Client: The target is the bacterial ribosomal silencing factor RsfS: MRLDEKLQIIKKIIEDKKGQDIKILDLRELSTVCDVFVICSVDIPLQARAIADEIDYQLSDRGEYPVSVEGYEGSEWLLMDYGDVVVHIFTHSARVFYDLDRLWADAPEFCLV

The starting antibody Fv, numbered sequentially along each of its heavy (HC) and light (LC) chains, is: VH: QVQLQESGPGLVKPSETLSLTCTVSGFLVSHHEWHWVRQAPGKGLEWLGVIYQSGTTSYNTPFTSRLTISVDTSKNQFSLKLSSVTAADTAVYYCARTRLGGFDHWGQGTLVTVSS VL: EIVLTQSPDFQSVTPKEKVTITCRASQSIDVYLHWYQQKPDQSPKLLIKHASRLESGIPSRFSGSGSGTDFTLTINSLEAEDAATYYCQQSLELPYTFGQGTKLEIK

Predicted complex (target, then binder):
């Protein structure tokens, strides 16, 4: 699957599930481990799970499976690692606390058309 | 295809440590979430614990002092050690993988009997 | 921890009939309920994930429904090979827990 197609599917799912403050950070010049972070915020942990479940459902239909999923059961910070893309789904308070936006402030945002 | 296979002694003496290994093929054990589940003869299923890609573990409450789950990436295996066993620990032990909470891959299971 | 209670414990059924098995959770688990089939001397087999999503390779006569606390597994036209014990399992929180099982036998 193409990176931009995968990111469009993920972004659409987050939007449909009312995820907020979506950032797509291009790490290709900054990291050797993954290409992109997708970061979003949710109001409650069950919303994070709903997003994760739908991402897995739609991407698995296209043969894309996560390498790992962490935080699924406790869900203030749910992480889906697809190798090239890592999806971070935070509650609002967890996003402020861990502050990945500030840690990666030098990363350009990925432009989706 | 993914295969999970349990191995280890079928008989363990009371007060000793039950030790099992799950050999994984078709996936890297350094990926995904790996679990142990057991089933006493004629009884239902009991979740024991999980190890994540990060190496983080979580154990069912009755087992937190006795259970260790670990990974050996060089052999593509993960393992279970349950210390201080009693007859109540007699069960078929399954290794398994979840994807988002559902156990989609299971080993064949191995019976471990705790007896003098 | 979350307790799952299945009903019935045992049911003797006739082929081609519709069979319904229920699972009730001690608290809301949203849709985080899964169904398994276990035949004698075999490991469990995942049938349905997230209350209603049929797993790949599972016959379409199996379906699941429910959310919150009350869940149902349905076999619309029972086949002889469906004689097994069925378990529900919740994944809302650790520890994961299973129902006590429902055994189906063929009349």
């Amino acid at each position: 699957m193409r990176l931009d197609e995968k990111l469009q599917i993920i972004k659409k799912i987050i939007e449909d599930k009312k995820g907020q403050d979506i950032k797509i950070l291009d790490l290709r010049e900054l990291s050797t481990v993954c290409d992109v972070f997708v970061i979003c915020s949710v109001d409650i942990p069950l919303q994070a799970r709903a997003i994760a479940d739908e991402i897995d459902y739609q991407l698995s239909d296209r043969g894309e499976y996560p390498v790992s999923v962490e935080g699924y059961e406790g869900s203030e910070w749910l992480l889906m690692d697809y190798g090239d893309v890592v999806v971070h789904i935070f509650t609002h308070s967890a996003r402020v606390f861990y502050d990945l936006d500030r840690l990666w402030a030098d990363a350009p945002e990925f432009c989706l058309v | 295809q993914v295969q999970l296979q349990e191995s280890g002694p079928g008989l363990v003496k009371p007060s000793e440590t039950l030790s099992l290994t799950c050999t994984v093929s078709g996936f890297l054990v350094s990926h995904h979430e790996w679990h142990w589940v057991r089933q006493a003869p004629g009884k239902g299923l009991e979740w024991l614990g999980v190890i994540y890609q990060s190496g983080t573990t979580s154990y069912n409450t009755p087992f937190t002092s006795r259970l260790t789950i670990s990974v050996d990436t060089s052999k593509n295996q993960f393992s279970l050690k349950l210390s201080s066993v009693t007859a109540a620990d007699t069960a078929v032990y399954y290794c398994a993988r979840t994807r988002l909470g559902g156990f989609d891959h299971w080993g064949q299971g191995t019976l471990v009997t705790v007896s003098s | 921890e979350i307790v799952l209670t299945q009903s019935p414990d045992f049911q003797s059924v006739t082929p081609k009939e519709k069979v319904t098995i229920t699972c009730r959770a001690s608290q809301s688990i949203d849709v985080y309920l899964h169904w398994y089939q276990q035949k004698p001397d075999q490991s469990p087999k995942l049938l349905i994930k997230h209350a209603s999503r049929l797993e790949s390779g599972i016959p379409s006569r199996f379906s699941g429904s429910g959310s919150g606390t009350d869940f149902t597994l349905t076999i619309n036209s029972l086949e002889a090979e469906d004689a097994a014990t069925y378990y529900c399992q919740q994944s809302l929180e650790l520890p994961y827990t299973f129902g006590q099982g429902t055994k189906l036998e063929i009349k």

Consultant: Every structure and outcome here comes from computed predictions of the interface, not from measurements.

Client: Relative to the starting baseline, is the design with HC G101Y, LC H50N and LC R53N a tighter or a looser binder?

Consultant: Far looser, by prediction. In the baseline, LC R53 forms a salt bridge with target E54 and rests against Y57. LC H50 touches target D53 and hydrogen-bonds to Y72, which HC G101 only grazes. The variant has no reliable pose, and the blame cannot be divided among its mutations.

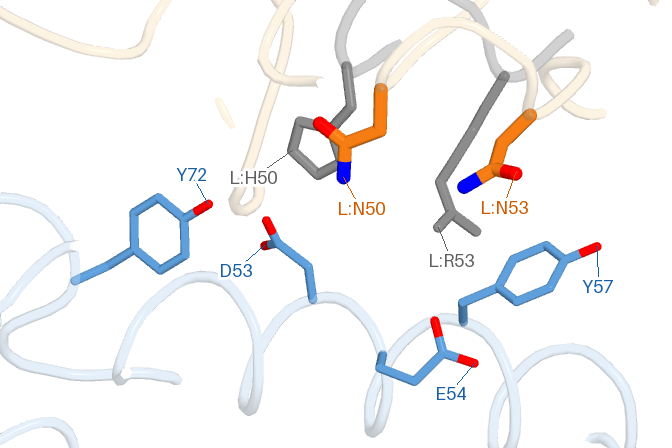
LC R53N and LC H50N, with old side chains in gray, new ones in orange, and target D53, E54, Y57 and Y72 in blue. Here and below, any dashes link polar atoms that lie close in one sampled model; only those that persist from model to model count as bonds in the text.

Client: I'm deciding whether to order LC R53S alone. Does it bind better or worse than the baseline?

Consultant: Worse; predicted binding drops sharply. Serine is short and neutral, so it probably replaces neither arginine's charge pairing with target E54 nor its packing on Y57. The antibody can no longer be placed with confidence.

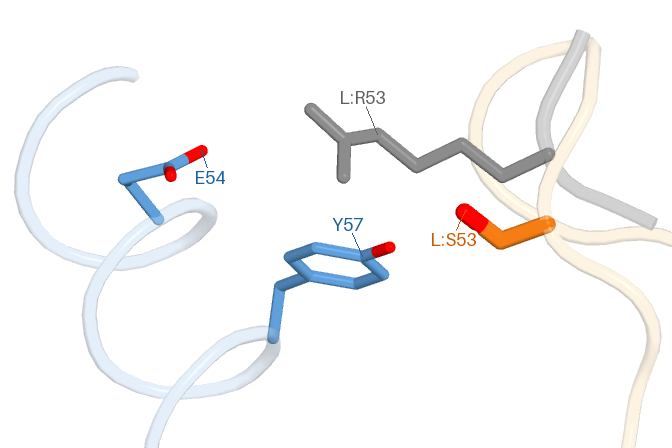
LC R53S beside target E54 and Y57.

Client: Does the antibody bind better with HC H31N and HC Q53N?

Consultant: No, it is predicted to bind about the same, so the baseline stays. HC N31 lies against target V67, as the histidine does. HC Q53 skims target S68 and E70, while the shorter asparagine settles on S68. The contacts change only modestly.

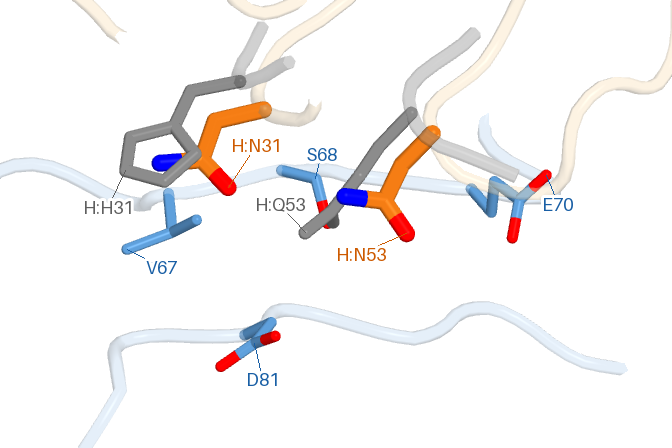
HC Q53N and HC H31N with target V67, S68, E70 and D81.

Client: Is the design with HC G101A, LC D30E and LC R53I tighter or looser?

Consultant: Much looser in the predictions, with no dependable pose. Isoleucine is hydrophobic and cannot keep the salt bridge to target E54, which fits the serine result. The changes at HC 101, near target Y72, and LC 30, against target L46, may also contribute.

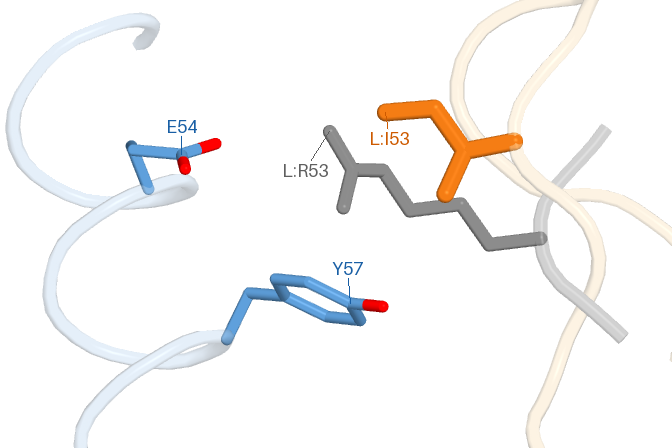
LC R53I beside target E54 and Y57.

Client: If I order LC L92G, should I expect better or worse binding?

Consultant: Worse; computed binding falls steeply, and the pose becomes uncertain. LC L92 hydrogen-bonds to target R49 through its backbone, which glycine also has, so that contact alone doesn't explain the loss. Glycine's flexibility may unsettle the loop that presents the bond.

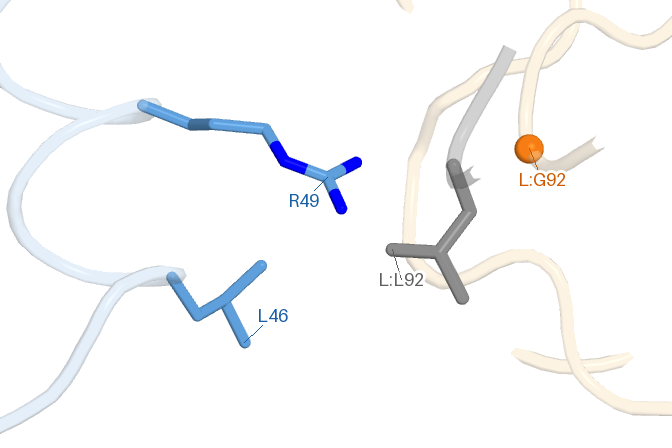
LC L92G with target L46 and R49.

Client: Does it bind better with HC H31R, HC Q53N and HC L100V?

Consultant: No, modelled binding is about level, and none of these is kept. HC R31 retains the contact with target V67, adds S68 and forms a salt bridge with D81. HC N53 hydrogen-bonds to target E70. HC V100 preserves leucine's packing on target D56 and Y72 and its backbone bond to Y72, but misses V69. LC Y32 also loses its hydrogen bond to target D53, so gains and losses may cancel.

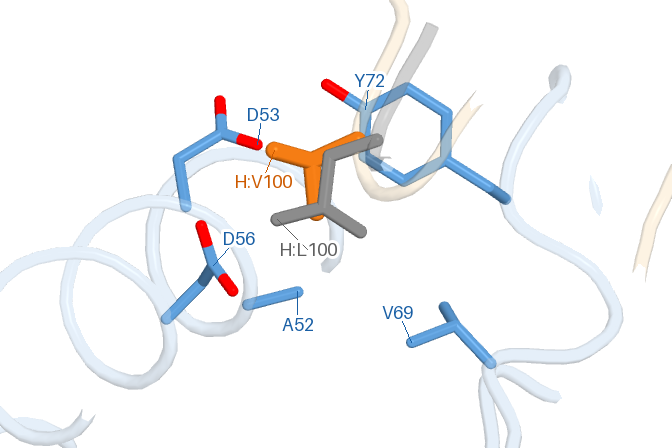
HC L100V among target A52, D53, D56, V69 and Y72.

Client: Do HC E33H, HC R99Y and LC Y32W make a tighter or a looser binder?

Consultant: A far looser one is predicted. Tyrosine cannot reproduce the salt bridge from HC R99 to target D56. LC Y32 sits against target L46 and R49 and hydrogen-bonds to D53, where a larger tryptophan may fit poorly. HC E33 only brushes target V69. With no trustworthy new pose, the cause stays open.

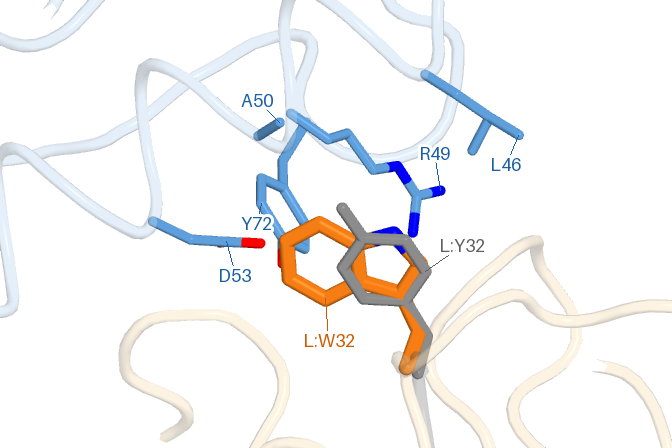
LC Y32W laid onto the earlier design's pose, with target L46, R49, A50, D53 and Y72.

Client: I'm considering HC H31N by itself. Better or worse than the baseline?

Consultant: Better; predicted binding improves, and this becomes the baseline. Histidine's packing on target V67 gives way to a backbone hydrogen bond with S68, perhaps because the smaller residue lets the loop approach that strand. The same mutation brings no gain alongside HC Q53N, suggesting that shortening the glutamine offsets the benefit.

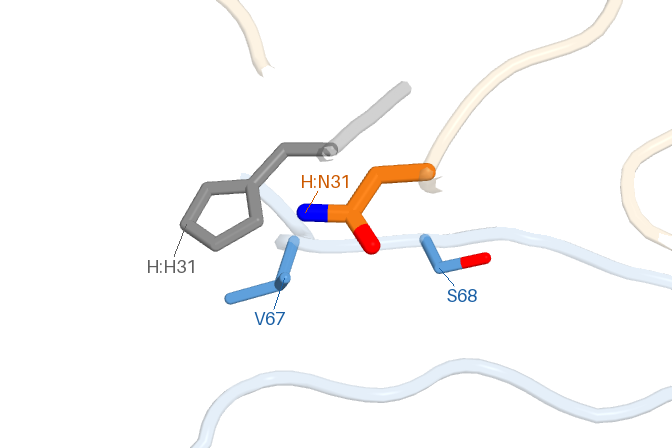
HC H31N beside target V67 and S68.

Client: Does that baseline bind better with HC G101M, LC H50N and LC S91Y?

Consultant: No, far worse by computation, and no convincing pose emerges. Large side chains replace small ones at HC 101, near target Y72, and LC 91, whose backbone bonds to target R49. Crowding is plausible, but so is a cost from removing the LC H50 ring from target D53.

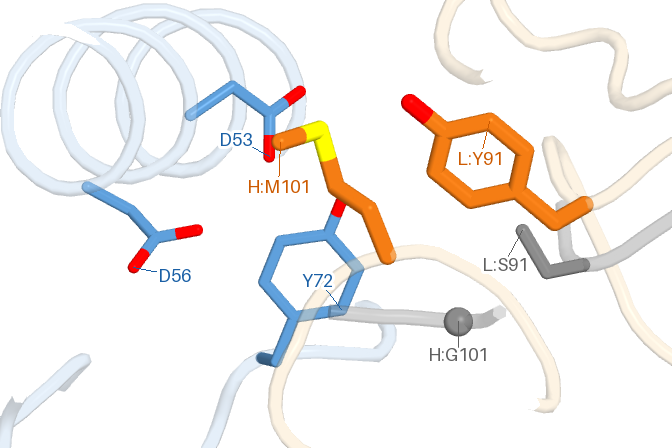
LC S91Y and HC G101M with target D53, D56 and Y72.

Client: Is the design with HC H32M, HC R99L and LC Y96R tighter or looser than the baseline?

Consultant: Tighter, as modelled, and all three carry forward. LC R96 makes a salt bridge with target E73 in place of tyrosine's hydrogen bond and packing, and HC E33 no longer holds a like charge close to E73. HC M32 packs against target S68, whereas histidine only skims P66 and V67. HC F27 gains packing on target V67, and HC N31 on S68.

In exchange, HC L99 gives up the salt bridge to target D56 and makes only faint contacts, and HC Q53 loses a hydrogen bond to target S68. Better charge matching around E73 may outweigh those losses, though no single mutation can be credited.

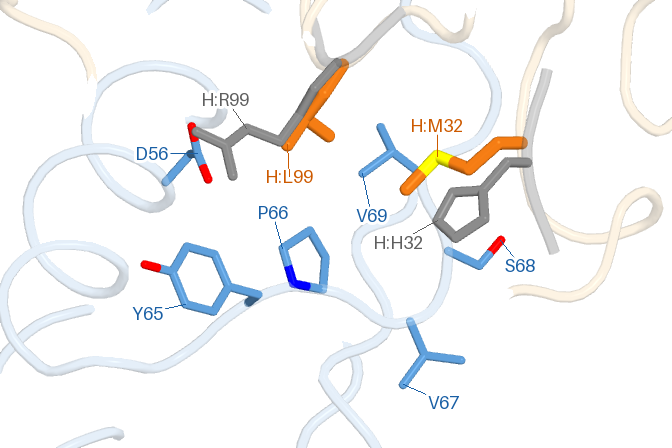
HC R99L and HC H32M with target D56, Y65, P66, V67, S68 and V69.

Client: Before I order HC G101R with LC S52D, does that design bind better or worse?

Consultant: Worse; expected binding drops a long way. Neither new residue holds a stable contact with the target, and the damage appears elsewhere. The backbone bonds from HC N31 to target S68 and from LC S91 to target R49 vanish, HC Q53 leaves target E70, and HC E33 again approaches target E73. This suggests a shift across the interface.

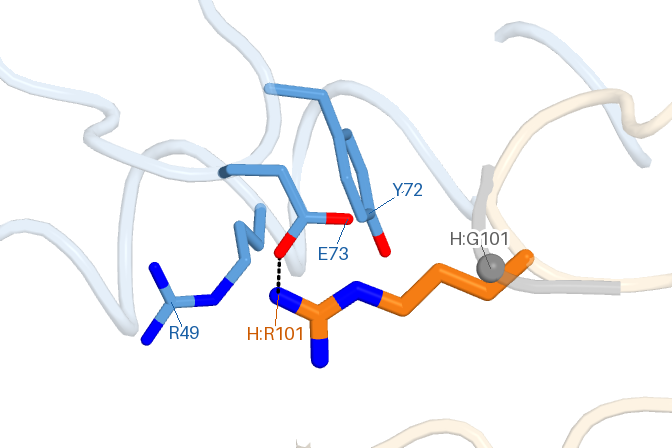
HC G101R with target R49, Y72 and E73.

Client: Does binding improve with HC F27L and HC L100K?

Consultant: No, it is predicted to be far worse, with no settled pose. In the baseline, HC F27 lies on target V67, and HC L100 nestles against target A52, D56 and Y72. Valine at HC 100 appears tolerated in an earlier combination, so burying lysine's charge may be costly even near D56. Losing the phenylalanine ring could matter too.

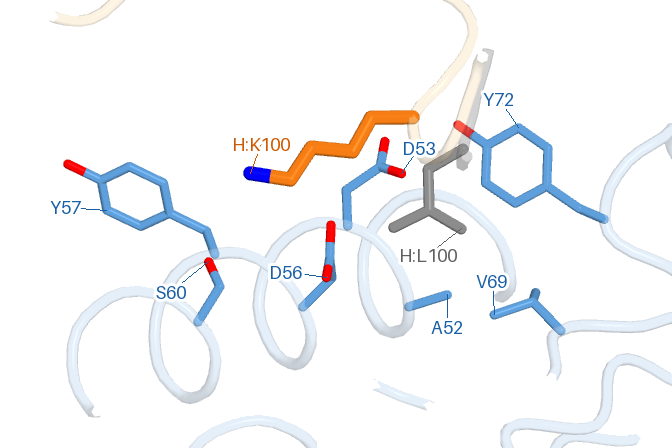
HC L100K among target A52, D53, D56, Y57, S60, V69 and Y72.

Client: And LC K49W with LC L92R, tighter or looser?

Consultant: Much looser, the predictions say. LC K49, a framework residue, forms a salt bridge with target D56 that tryptophan cannot make. Arginine at LC 92 would put a positive charge near target R49, the partner of that position's backbone bond. Both explanations are inferences, since the variant cannot be placed reliably.

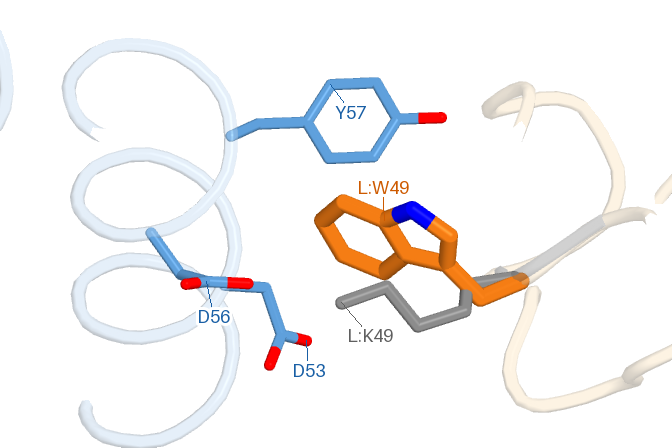
LC K49W laid onto the earlier design's pose, with target D53, D56 and Y57.

Client: Suppose I order HC F27Y, HC G101W and LC E93H. Better or worse?

Consultant: Worse, by a wide predicted margin, and the pose is unresolved. HC F27Y adds a hydroxyl to the ring touching target V67, and LC E93 has only a glancing contact with target E73. Tryptophan at HC 101, near target Y72, is the biggest size change and a reasonable suspect, but it is not tested alone.

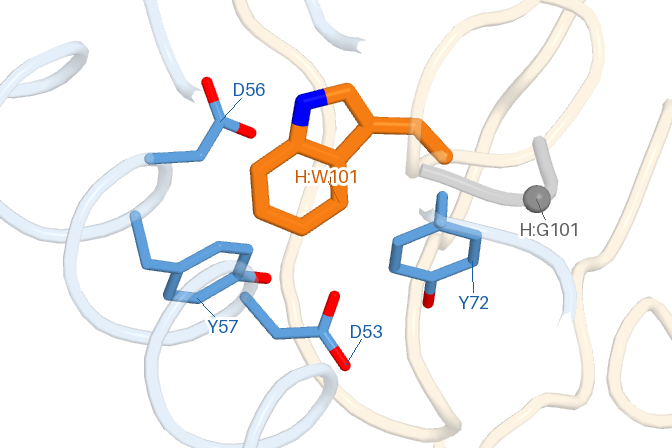
HC G101W laid onto the earlier design's pose, with target D53, D56, Y57 and Y72.

Client: Does it bind better with HC M32Y, HC L99R and LC E93N?

Consultant: No, computed binding is worse. HC R99 restores the salt bridge to target D56, HC Y32 hydrogen-bonds to the backbone of target P66 and V67, and LC Y32 gains a bond to target D53. But methionine's packing on target S68 goes, as do the HC N31 backbone bond to S68 and the HC F27 contact with V67. LC N93 has no lasting contact, and HC E33 is again close to target E73. The added polar bonds apparently fail to repay those costs.

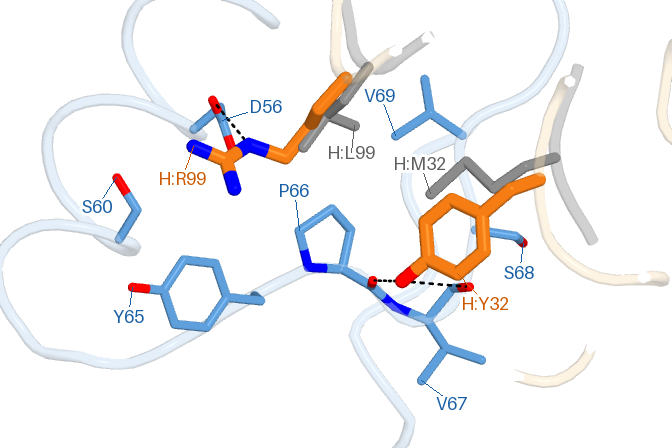
HC L99R and HC M32Y with target D56, S60, Y65, P66, V67, S68 and V69.

Client: Relative to the baseline, is HC G102A with LC L94M tighter or looser?

Consultant: Tighter in the predictions, so both are kept. LC M94 rests on target E73, as leucine does, and HC 102 has no steady target contact before or after, so the direct contacts don't explain the gain. Elsewhere, HC L99 now packs against target V69 and LC L92 against target L46. One or both mutations may help the loops settle.

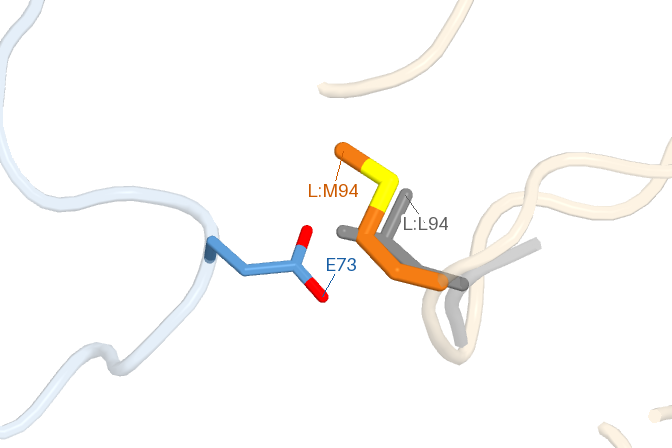
LC L94M beside target E73.

Client: Which design is best overall?

Consultant: That one, which is predicted to bind far better than the start and has a confidently modelled interface. It carries HC H31N, H32M, R99L and G102A, with LC L94M and Y96R: VH: QVQLQESGPGLVKPSETLSLTCTVSGFLVSNMEWHWVRQAPGKGLEWLGVIYQSGTTSYNTPFTSRLTISVDTSKNQFSLKLSSVTAADTAVYYCARTLLGAFDHWGQGTLVTVSS VL: EIVLTQSPDFQSVTPKEKVTITCRASQSIDVYLHWYQQKPDQSPKLLIKHASRLESGIPSRFSGSGSGTDFTLTINSLEAEDAATYYCQQSLEMPRTFGQGTKLEIK

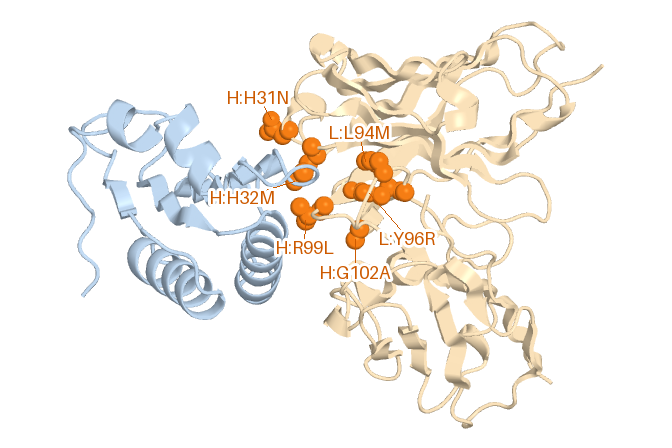
The whole final complex, with the target in pale blue, the antibody in pale orange and side chains that differ from the start as orange spheres.

Client: What does this target want from a binder?

Consultant: The predictions favor positive side chains facing its acidic residues: LC R53 at target E54, LC K49 at target D56 and LC R96 at target E73. The evidence is cleanest for LC R53, whose replacement alone is very costly.

Along target P66 to E70, they favor asparagine at HC 31 and glutamine at HC 53 for hydrogen bonds involving backbone, with hydrophobic packing from HC F27, M32 and L99. They also favor a nonpolar HC 100 against target A52, D56 and Y72, and LC H50 against target D53. Around target L46 and R49, LC Y32 and L92 supply packing, while the backbones of LC S91 and L92 bond to R49.

They disfavor glycine at LC 92 and, more tentatively, an acidic side chain close to target E73. HC 101 seems best left as glycine, since every design replacing it fares far worse, though always with other mutations present. An extra salt bridge is not enough for a predicted gain when the surrounding packing and hydrogen bonds give way.